# Reworking a minibinder against a class I SAM-dependent methyltransferase

The surface covered here has two characters. One part is a greasy stretch of helix and loop, rich in alanine and leucine, with arginines at its rim. The other is a strand edge, where backbone groups are open to hydrogen bonding. The target is a class I SAM-dependent methyltransferase from Desulfovibrionaceae, and the binder is an 89-residue minibinder.

Nothing below was measured: the structures are computer predictions, and each verdict on binding is derived from how the predicted interface scores.

Target sequence: MLIRYVPGAIGFEAGLRRAARAALYLPTACRMAADPCYPWINAGAVRFLSRTLNRRMTGFEWGGGRSTAFLASRVLHLVSVEHSPKWRRRTLALLARHCLANVDCHFLPPGDAPGRPEARPETWRRMGHVHRKPEYAAYSDAILAYPEESFDFVAIDGRARVECAFNAASRLRPGGFLLLDNSEWEKYAPIFAAFSDWGRCDFENGVWRTSLLFKPDAPSG

Starting binder sequence: MKKLILIAEIILALPPPLRDQLLPVFVDFVKNSDPSSPKALRDFADKSDAVFESNGIDPANRNAPIDYPKGVDPDDEETKKKYREIFGL

Here is the predicted structure of the unmutated complex.
């Protein structure tokens, strides 16, 4: 996919705009070349995670890879769900190479495996949402096997991201955060609509956007 | 080698202000370091980010308005400081 978003495109021709977009990505590409565990997300989001994550936190991610090793090295425990055999193999190799044992890896490819529709949180009803990718029902519902408010953060970088985000809301602790990569895609607009009262921070590198959504603190009681 | 040529092509295609500032950084990286070295790659990335930032281009974060969670007072300085620290502002 070519570049979809470029801040400050004024003064560029079409070919120059593409080169300027590539240049904005260059520091990320170099950091990924320098470190096989540097996550393939916006650099601002990497910095936020580096400053925020700690050994007391438990996280959940959809979409394994570089991020799995990066997150696992910084937290108490990580649950990681992957739909791709290729990325599952790469993830397991990175974890083994870096001696990371605090990750529960789940392989949930698309297919006929049942989801957990009765456990889906109220967000689905509030948004009138029907699963857009039913072959990913088990994948997107995987977080529902865990108690409410089990996770300090959830990272969404896989398939069925709207469904993943709607399910994640109930499994995040108050004050926790949801990370959505490729958040610029129009099909993810329902996520922002559903959580319009959550805090939001966007990171852009001229190629794509990574967004953070912050679940409100618990009401004082 | 092929990666260095690609980087050079990208830099040379930039508008003159950015090109003129970033090209010396790239030349130093190539001439005075090992471009395959993790340290050299990180150093080049850091200096490149600094060039973009000095030109008003945030390579890692836009200056998007911070949307505070519901019930947070956006005028409370302690709250602003907390959110600035979280976002690296």
């Amino acid at each position: 996919m070519l570049i979809r978003y470029v801040p400050g495109a004024i003064g560029f021709e079409a070919g120059l705009r593409r080169a300027a977009r590539a240049a904005l990505y260059l520091p990320t590409a170099c950091r990924m070349a320098a470190d096989p565990c540097y996550p393939w997300i916006n650099a601002g989001a990497v910095r936020f995670l580096s400053r925020t994550l700690n050994r007391r936190m438990t996280g959940f991610e959809w979409g394994g890879g570089r991020s799995t090793a990066f997150l696992a090295s910084r937290v108490l425990h990580l649950v990681s769900v992957e739909h791709s055999p290729k990325w599952r193999r790469r993830t397991l190799a990175l974890l083994a190479r870096h001696c990371l044992a605090n990750v529960d890896c789940h392989f949930l490819p698309p297919g006929d495996a049942p989801g957990r529709p009765e456990a889906r949180p109220e967000t689905w009803r509030r948004m009138g949402h029907v699963h857009r990718k039913p072959e990913y029902a088990a994948y997107s519902d995987a977080i529902l096997a865990y108690p409410e408010e089990s996770f300090d953060f959830v990272a969404i970088d896989g398939r069925a991201r709207v469904e993943c985000a709607f399910n994640a809301a109930s499994r995040l602790r108050p004050g926790g955060f949801l990370l959505l990569d490729n958040s610029e895609w129009e099909k993810y607009a329902p996520i922002f609509a559903a959580f319009s009262d959550w805090g939001r921070c966007d990171f852009e590198n001229g190629v794509w956007r990574t967004s953070l959504l912050f679940k409100p603190d618990a009401p004082s009681g | 080698m092929k990666k260095l040529i690609l980087i050079a092509e990208i830099i040379l295609a930039l508008p003159p202000p950015l090109r003129d500032q970033l090209l010396p950084v790239f030349v130093d990286f190539v001439k005075n370091s090992d471009p395959s070295s993790p340290k050299a790659l990180r150093d080049f990335a850091d200096k490149s980010d600094a060039v973009f930032e000095s030109n008003g281009i945030d390579p890692a974060n836009r200056n998007a308005p911070i949307d505070y969670p519901k019930g947070v007072d956006p005028d409370d300085e302690e709250t602003k400081k907390k959110y600035r620290e979280i976002f690296g502002l």

In the starting model, binder helices 1 and 3 cover the greasy part. Ile7 sits on target Leu26, Phe52 on target Ala23, Leu24 and Pro27, and Asp46 and Asp49 both form salt bridges with target Arg31. Further along, binder Asp67 pairs backbone to backbone with target Arg200, and Phe87 packs on target Cys201 and Phe214. This design is the first reference.

## 1. Arg62Lys

The Arg62Lys variant's predicted affinity probably stays level with the reference, which is kept. Arg62 lies in a binder loop and has only slight contact with target Asp202. Lys62 packs on target Cys201 and hydrogen-bonds to the backbone of Arg200, while the whole pose shifts. Both side chains are long and positively charged, which may be why the exchange costs so little.

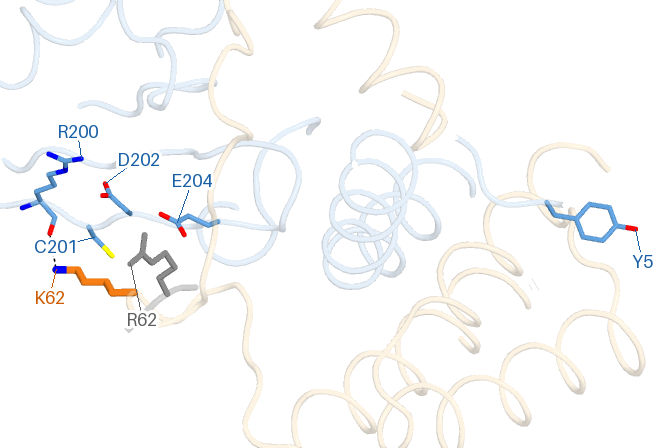
Close-up of Arg62Lys, with the old side chain in gray, the new one in orange and target residues including Arg200, Cys201 and Asp202 in blue. Dashes in these pictures mark polar contacts in a single prediction; some don't hold up in repeat predictions, and the text doesn't count them.

## 2. Phe44Ile

Binding-wise, the Phe44Ile variant is predicted to be impaired, so the reference stays. Phe44, on binder helix 3, packs against target Cys30. With Ile44 the model no longer settles on a trustworthy placement, so its new contacts can't be read. A plausible reason is size: isoleucine is greasy too, but smaller than phenylalanine and without the flat ring.

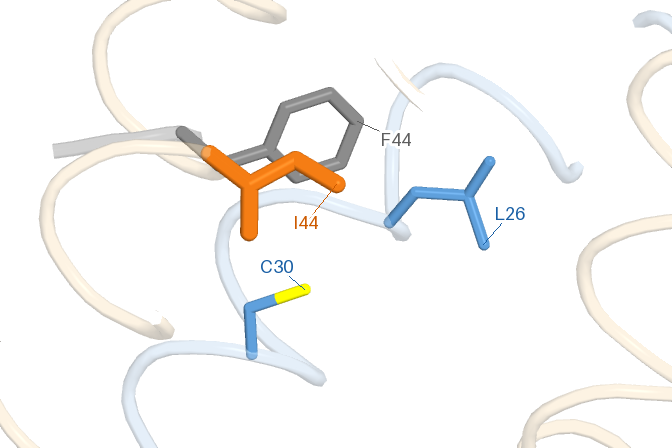
Close-up of Phe44Ile beside target Leu26 and Cys30.

## 3. Asn63Phe, Pro65Lys and Asp67Tyr

Predicted binding affinity following Asn63Phe, Pro65Lys and Asp67Tyr turns out much higher, and this variant becomes the reference. Asn63 has no lasting contact with the target, whereas Phe63 packs on target Glu204. Pro65 has only a slight contact with Arg200; Lys65 gains a backbone-to-backbone hydrogen bond with target Asp202. Tyr67 keeps the backbone pairing Asp67 had with Arg200 and adds packing on Arg200 and Asp202.

The pose also shifts, bringing a salt bridge from binder Asp58 to target Arg47. The two aromatic rings probably help by adding contact area, but the mutations arrive together and can't be ranked.

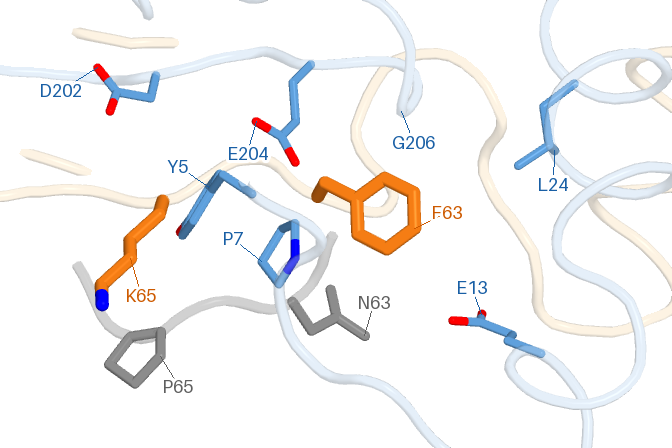
Close-up of Asn63Phe and Pro65Lys, the old binder laid onto the new pose, with target residues including Leu24, Asp202 and Glu204.

## 4. Tyr83Leu

The Tyr83Leu variant's predicted affinity probably sinks below the reference, which is retained. Tyr83, on binder helix 4, packs on target Gly199, and Leu83 finds no steady partner there. The pose moves as well, and the Asp58 bridge to target Arg47 disappears, along with the packing of binder Pro69 on Asp197. Leucine is probably too small to replace the broad tyrosine ring against a glycine, which has no side chain of its own to offer.

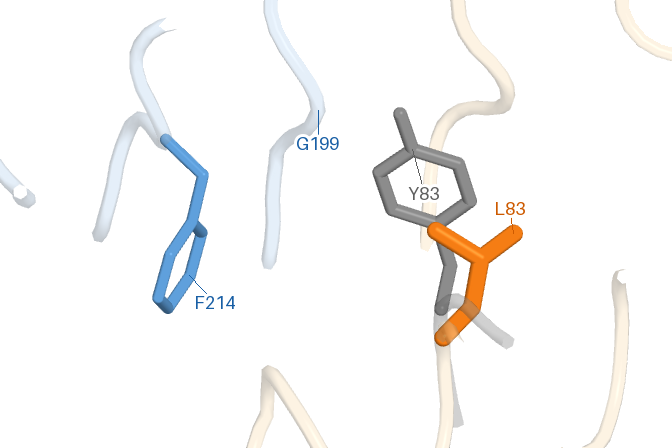
Close-up of Tyr83Leu near target Gly199 and Phe214.

## 5. Arg62Leu

Binding-wise, the Arg62Leu variant is predicted to be impaired, and the reference is unchanged. In the current pose, Arg62 packs on target Leu24 and forms a salt bridge with target Glu13. Leu62 keeps the greasy contact but loses the bridge. The likely cost is the positive charge: leucine has nothing to offer an acidic neighbor.

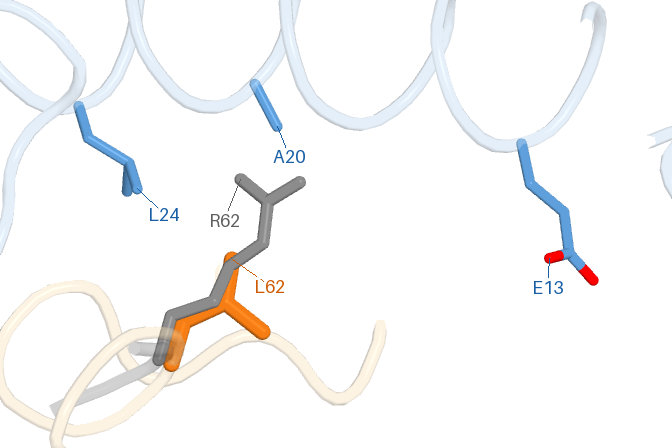
Close-up of Arg62Leu with target Glu13, Ala20 and Leu24.

## 6. Leu14Tyr and Lys65Glu

Predicted binding affinity following Leu14Tyr and Lys65Glu turns out much lower, so neither mutation is carried forward. Leu14 packs on target Ala23. Tyr14 instead packs on Leu26 and hydrogen-bonds to the backbone of Leu24 and Leu26. Glu65 keeps the backbone pairing with target Asp202.

The pose shifts, and binder Leu41 comes off target Cys30 while Phe52 leaves Ala23. Glu65 also puts a negative charge near the acidic Asp202, a possible source of repulsion, but the pair of mutations can't be separated.

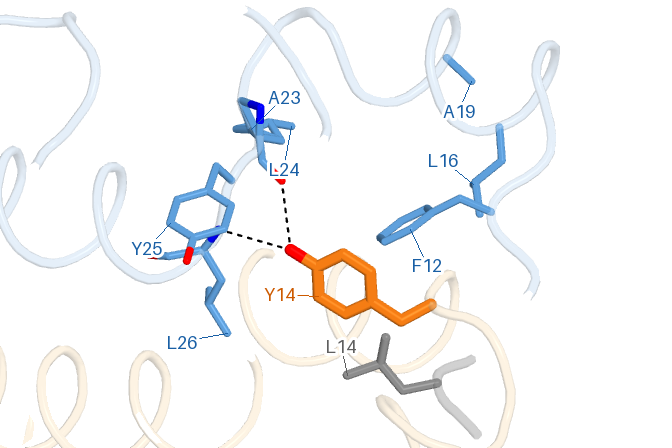
Close-up of Leu14Tyr among target residues including Ala23, Leu24 and Leu26.

## 7. Phe63Ile and Lys70Tyr

The Phe63Ile and Lys70Tyr variant's predicted affinity probably sinks below the reference, which stays in place. Ile63 still packs on target Glu204, as Phe63 does. The clearer change is at position 70, in a binder loop: Lys70 packs on target Ser196 and pairs with it through the backbone, while Tyr70 only grazes Ser196 and Asp197. Losing that backbone bond may explain the drop, though a contribution from Ile63 can't be excluded.

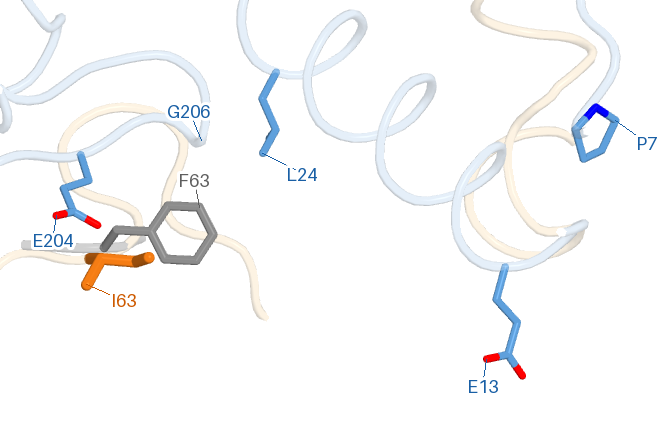
Close-up of Phe63Ile with target residues including Glu13, Leu24 and Glu204.

## 8. Arg62Lys and Leu89Val

Binding-wise, the Arg62Lys and Leu89Val variant is predicted to be improved, and it becomes the new reference. Lys62 still packs on target Leu24 but gives up the salt bridge Arg62 had with Glu13. At the end of the chain, Leu89 has only slight contact with target Cys201 and Phe203, whereas Val89 packs on Phe203. Binder Ile66 also gains packing on Cys201.

The extra greasy contact may outweigh the lost bridge. Lys62 does keep the positive charge that Leu62 lacks, but how much each mutation contributes is unknown.

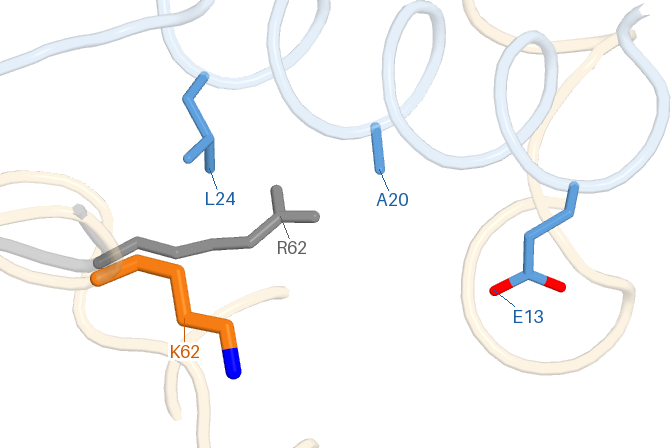
Close-up of Arg62Lys with target Glu13, Ala20 and Leu24.

## 9. Arg42Leu, Ala60Asp and Asn61Val

Predicted binding affinity following Arg42Leu, Ala60Asp and Asn61Val turns out lower, and the reference holds. Leu42 packs on target Arg31 and Ala34, where Arg42 has only a light touch. Asp60 appears to gain a lot: a salt bridge with target Arg47, a hydrogen bond to the backbone of Gly44 and wider packing than Ala60 has on Ala43. Val61 loses the slight contacts of Asn61.

Elsewhere, binder Ile66 leaves Cys201 and Pro69 leaves Asp197 and Trp198. Those losses may offset the local gains, but three mutations at once leave the cause open.

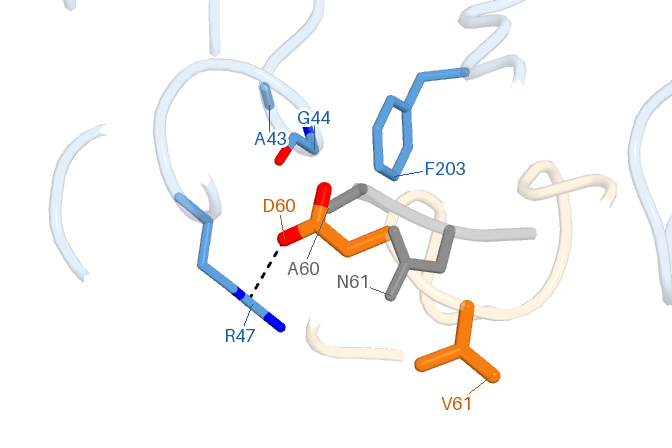
Close-up of Ala60Asp and Asn61Val with target Ala43, Gly44, Arg47 and Phe203.

## 10. Leu14Asn, Asp46Phe and Tyr67Arg

The Leu14Asn, Asp46Phe and Tyr67Arg variant's predicted affinity probably sinks far below the reference, which is kept. In the reference, Leu14 packs on target Ala20 and Ala23, Asp46 bridges to Arg31, and Tyr67 packs on Arg200 and Asp202 while pairing with Arg200 through the backbone. The variant has no reliable modelled placement, so no replacement contacts can be described. Phe46 has no charge with which to pair Arg31, one likely loss among three inseparable mutations.

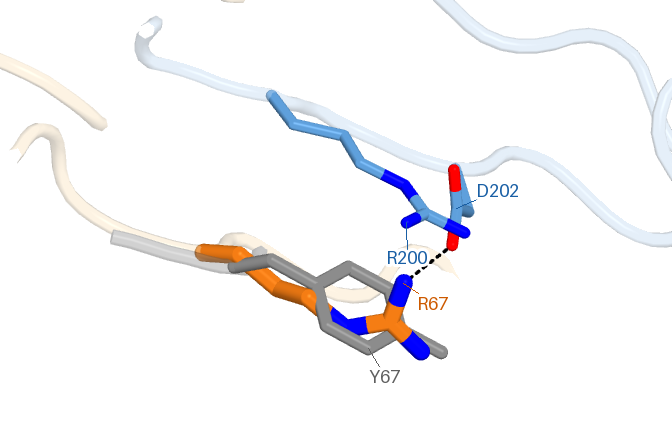
Close-up of Tyr67Arg beside target Arg200 and Asp202.

## 11. Phe52His, Pro59Phe and Val89Ala

Binding-wise, the Phe52His, Pro59Phe and Val89Ala variant is predicted to be badly impaired, so the reference stands. Phe52 packs on target Ala23 and Leu24, Val89 packs on Phe203, and Pro59 only brushes Leu24. Here too the model can't place the variant with confidence. Histidine is more polar than phenylalanine and so probably a poorer match for the greasy Ala23 and Leu24, but the shares of the three mutations remain unknown.

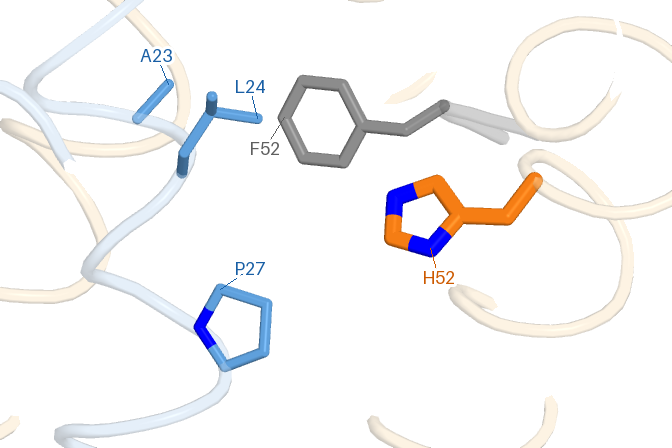
Close-up of Phe52His, the variant laid onto the earlier design's pose, with target Ala23, Leu24 and Pro27.

## 12. Ser48Met

Predicted binding affinity following Ser48Met turns out higher, and the variant becomes the reference. Ser48, on binder helix 3, makes only a glancing contact with target Pro27. Met48 packs on both Pro27 and Leu26. The inference is simple: a long, nonpolar side chain covers greasy residues that a short, polar serine can't.

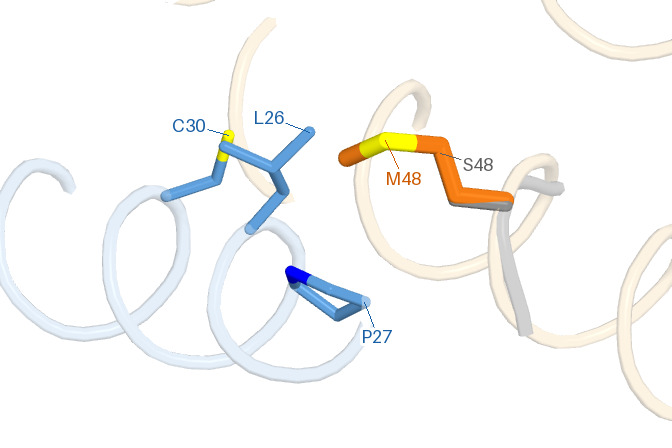
Close-up of Ser48Met with target Leu26, Pro27 and Cys30.

## 13. Ala60Asp

The Ala60Asp variant's predicted affinity probably sinks below the reference, which is retained. Ala60 packs on target Ala43. Asp60 keeps that packing and adds a hydrogen bond to the backbone of Ala43 and a salt bridge with Arg47. Meanwhile, binder Asp58 loses its own bridge to Arg47, Leu6 leaves Leu2 and Lys62 leaves Leu24. The new acid may simply be taking over a partner already in use, but the contacts don't fully settle the matter.

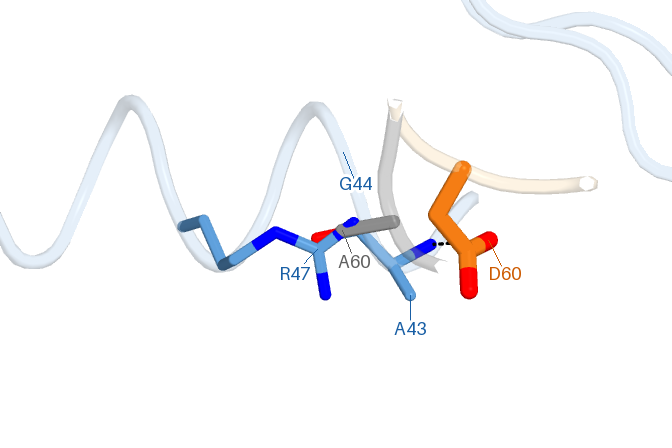
Close-up of Ala60Asp with target Ala43, Gly44 and Arg47.

## 14. Arg42Leu

Binding-wise, the Arg42Leu variant is predicted to be unchanged, and the reference is kept. Arg42, on binder helix 3, lightly touches target Ala34. Leu42 packs on both Ala34 and Arg31. The added greasy contact might be balanced by the loss of a polar, charged side chain at the rim, though the contacts alone don't show this.

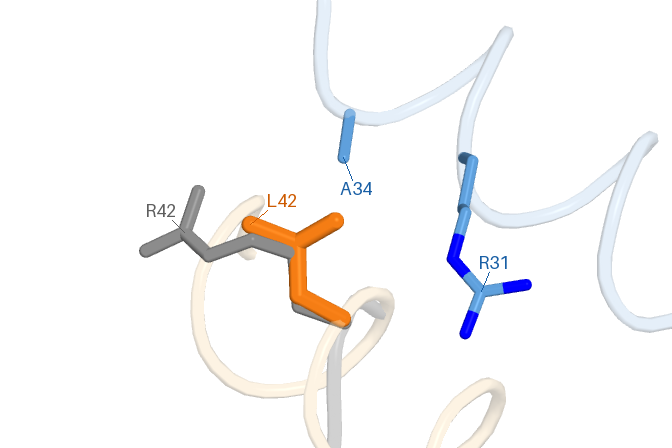
Close-up of Arg42Leu with target Arg31 and Ala34.

## 15. Arg42Leu and Asn61Val

Predicted binding affinity following Arg42Leu and Asn61Val turns out unchanged, so the reference remains. Leu42 again packs on target Arg31 and Ala34. Val61 packs on Phe203, replacing the slight contacts Asn61 has with Gly44, Arg47 and Phe203. Binder Ala60 also gains a backbone pairing with Gly44. Why these additions bring no predicted benefit isn't clear from the contacts.

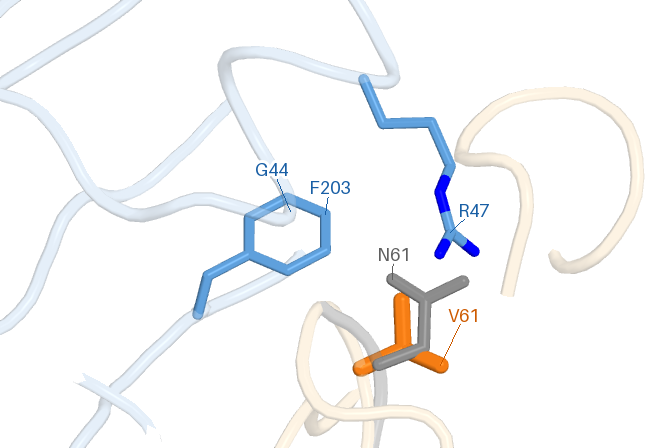
Close-up of Asn61Val with target Gly44, Arg47 and Phe203.

## 16. Phe63Tyr and Tyr67Pro

The Phe63Tyr and Tyr67Pro variant's predicted affinity probably sinks far below the reference, which stays. Phe63 now packs on target Arg21 and Leu24, but Tyr63 has only faint contact with Leu24 and Glu204. Pro67 loses everything Tyr67 had: the backbone pairing with Arg200 and the packing on Arg200 and Asp202. The pose shifts and the Asp58 bridge to Arg47 goes too. Proline lacks both the aromatic ring and the usual backbone hydrogen-bonding capacity, a likely but not isolated cause.

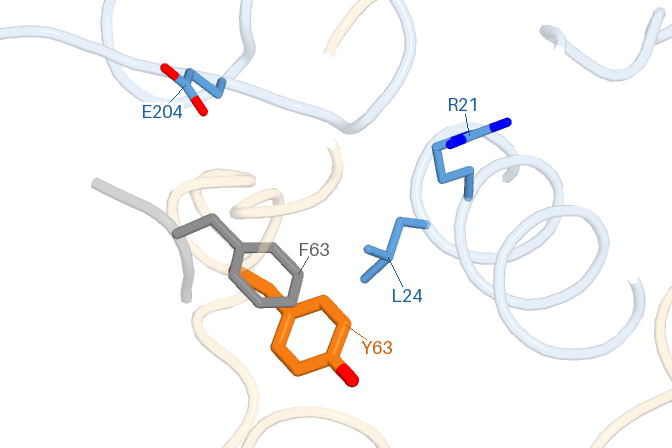
Close-up of Phe63Tyr with target Arg21, Leu24 and Glu204.

## 17. Arg42Leu and Ala45Gln

Binding-wise, the Arg42Leu and Ala45Gln variant is predicted to be badly impaired, and the reference is kept. Leu42 packs on target Ala34, and Gln45 still packs on Pro27 and Arg31, as Ala45 does. What vanishes is nearby: the salt bridges of binder Asp46 and Asp49 with Arg31, and Asp49's packing on Pro27. Since Arg42Leu alone is predicted neutral, suspicion falls on Ala45Gln, whose larger side chain may crowd this spot.

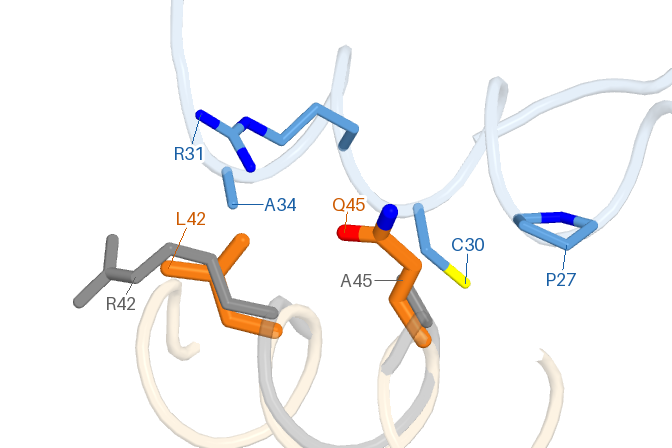
Close-up of Arg42Leu and Ala45Gln with target Pro27, Cys30, Arg31 and Ala34.

## What this target wants from a binder

The best design overall is the Ser48Met variant, which also carries Arg62Lys, Asn63Phe, Pro65Lys, Asp67Tyr and Leu89Val. It is predicted to bind far better than the start.

Final binder sequence: MKKLILIAEIILALPPPLRDQLLPVFVDFVKNSDPSSPKALRDFADKMDAVFESNGIDPANKFAKIYYPKGVDPDDEETKKKYREIFGV

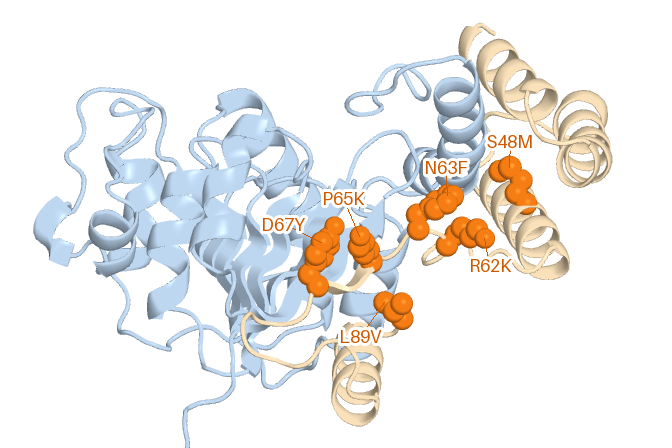
The whole final complex, target in pale blue and binder in pale orange, with the side chains that differ from the start shown as orange spheres.

On the greasy part of the target, the predictions favor nonpolar side chains that fill space: Phe44 over Cys30, Met48 over Leu26 and Pro27, and probably Leu14 and Phe52 around Ala23. Phe44 and Met48 rest on single mutations; the other two were only changed in company. Ala45 appears best left small, so that Asp46 and Asp49 can hold Arg31.

At the strand edge, the predictions favor an aromatic at 67 that also keeps its backbone pairing with Arg200, and Tyr83 against Gly199. Phe63 and Val89 look useful, though neither was tested alone. Position 62 seems to want a positive charge: lysine is tolerated, leucine is not.

The main thing to avoid is judging a mutation by its new contacts alone. Asp60 gains a salt bridge and is still predicted to bind worse, so Ala60 is the better choice. Leu42 gains packing and changes nothing. The predictions favor additions that leave the surrounding contacts in place.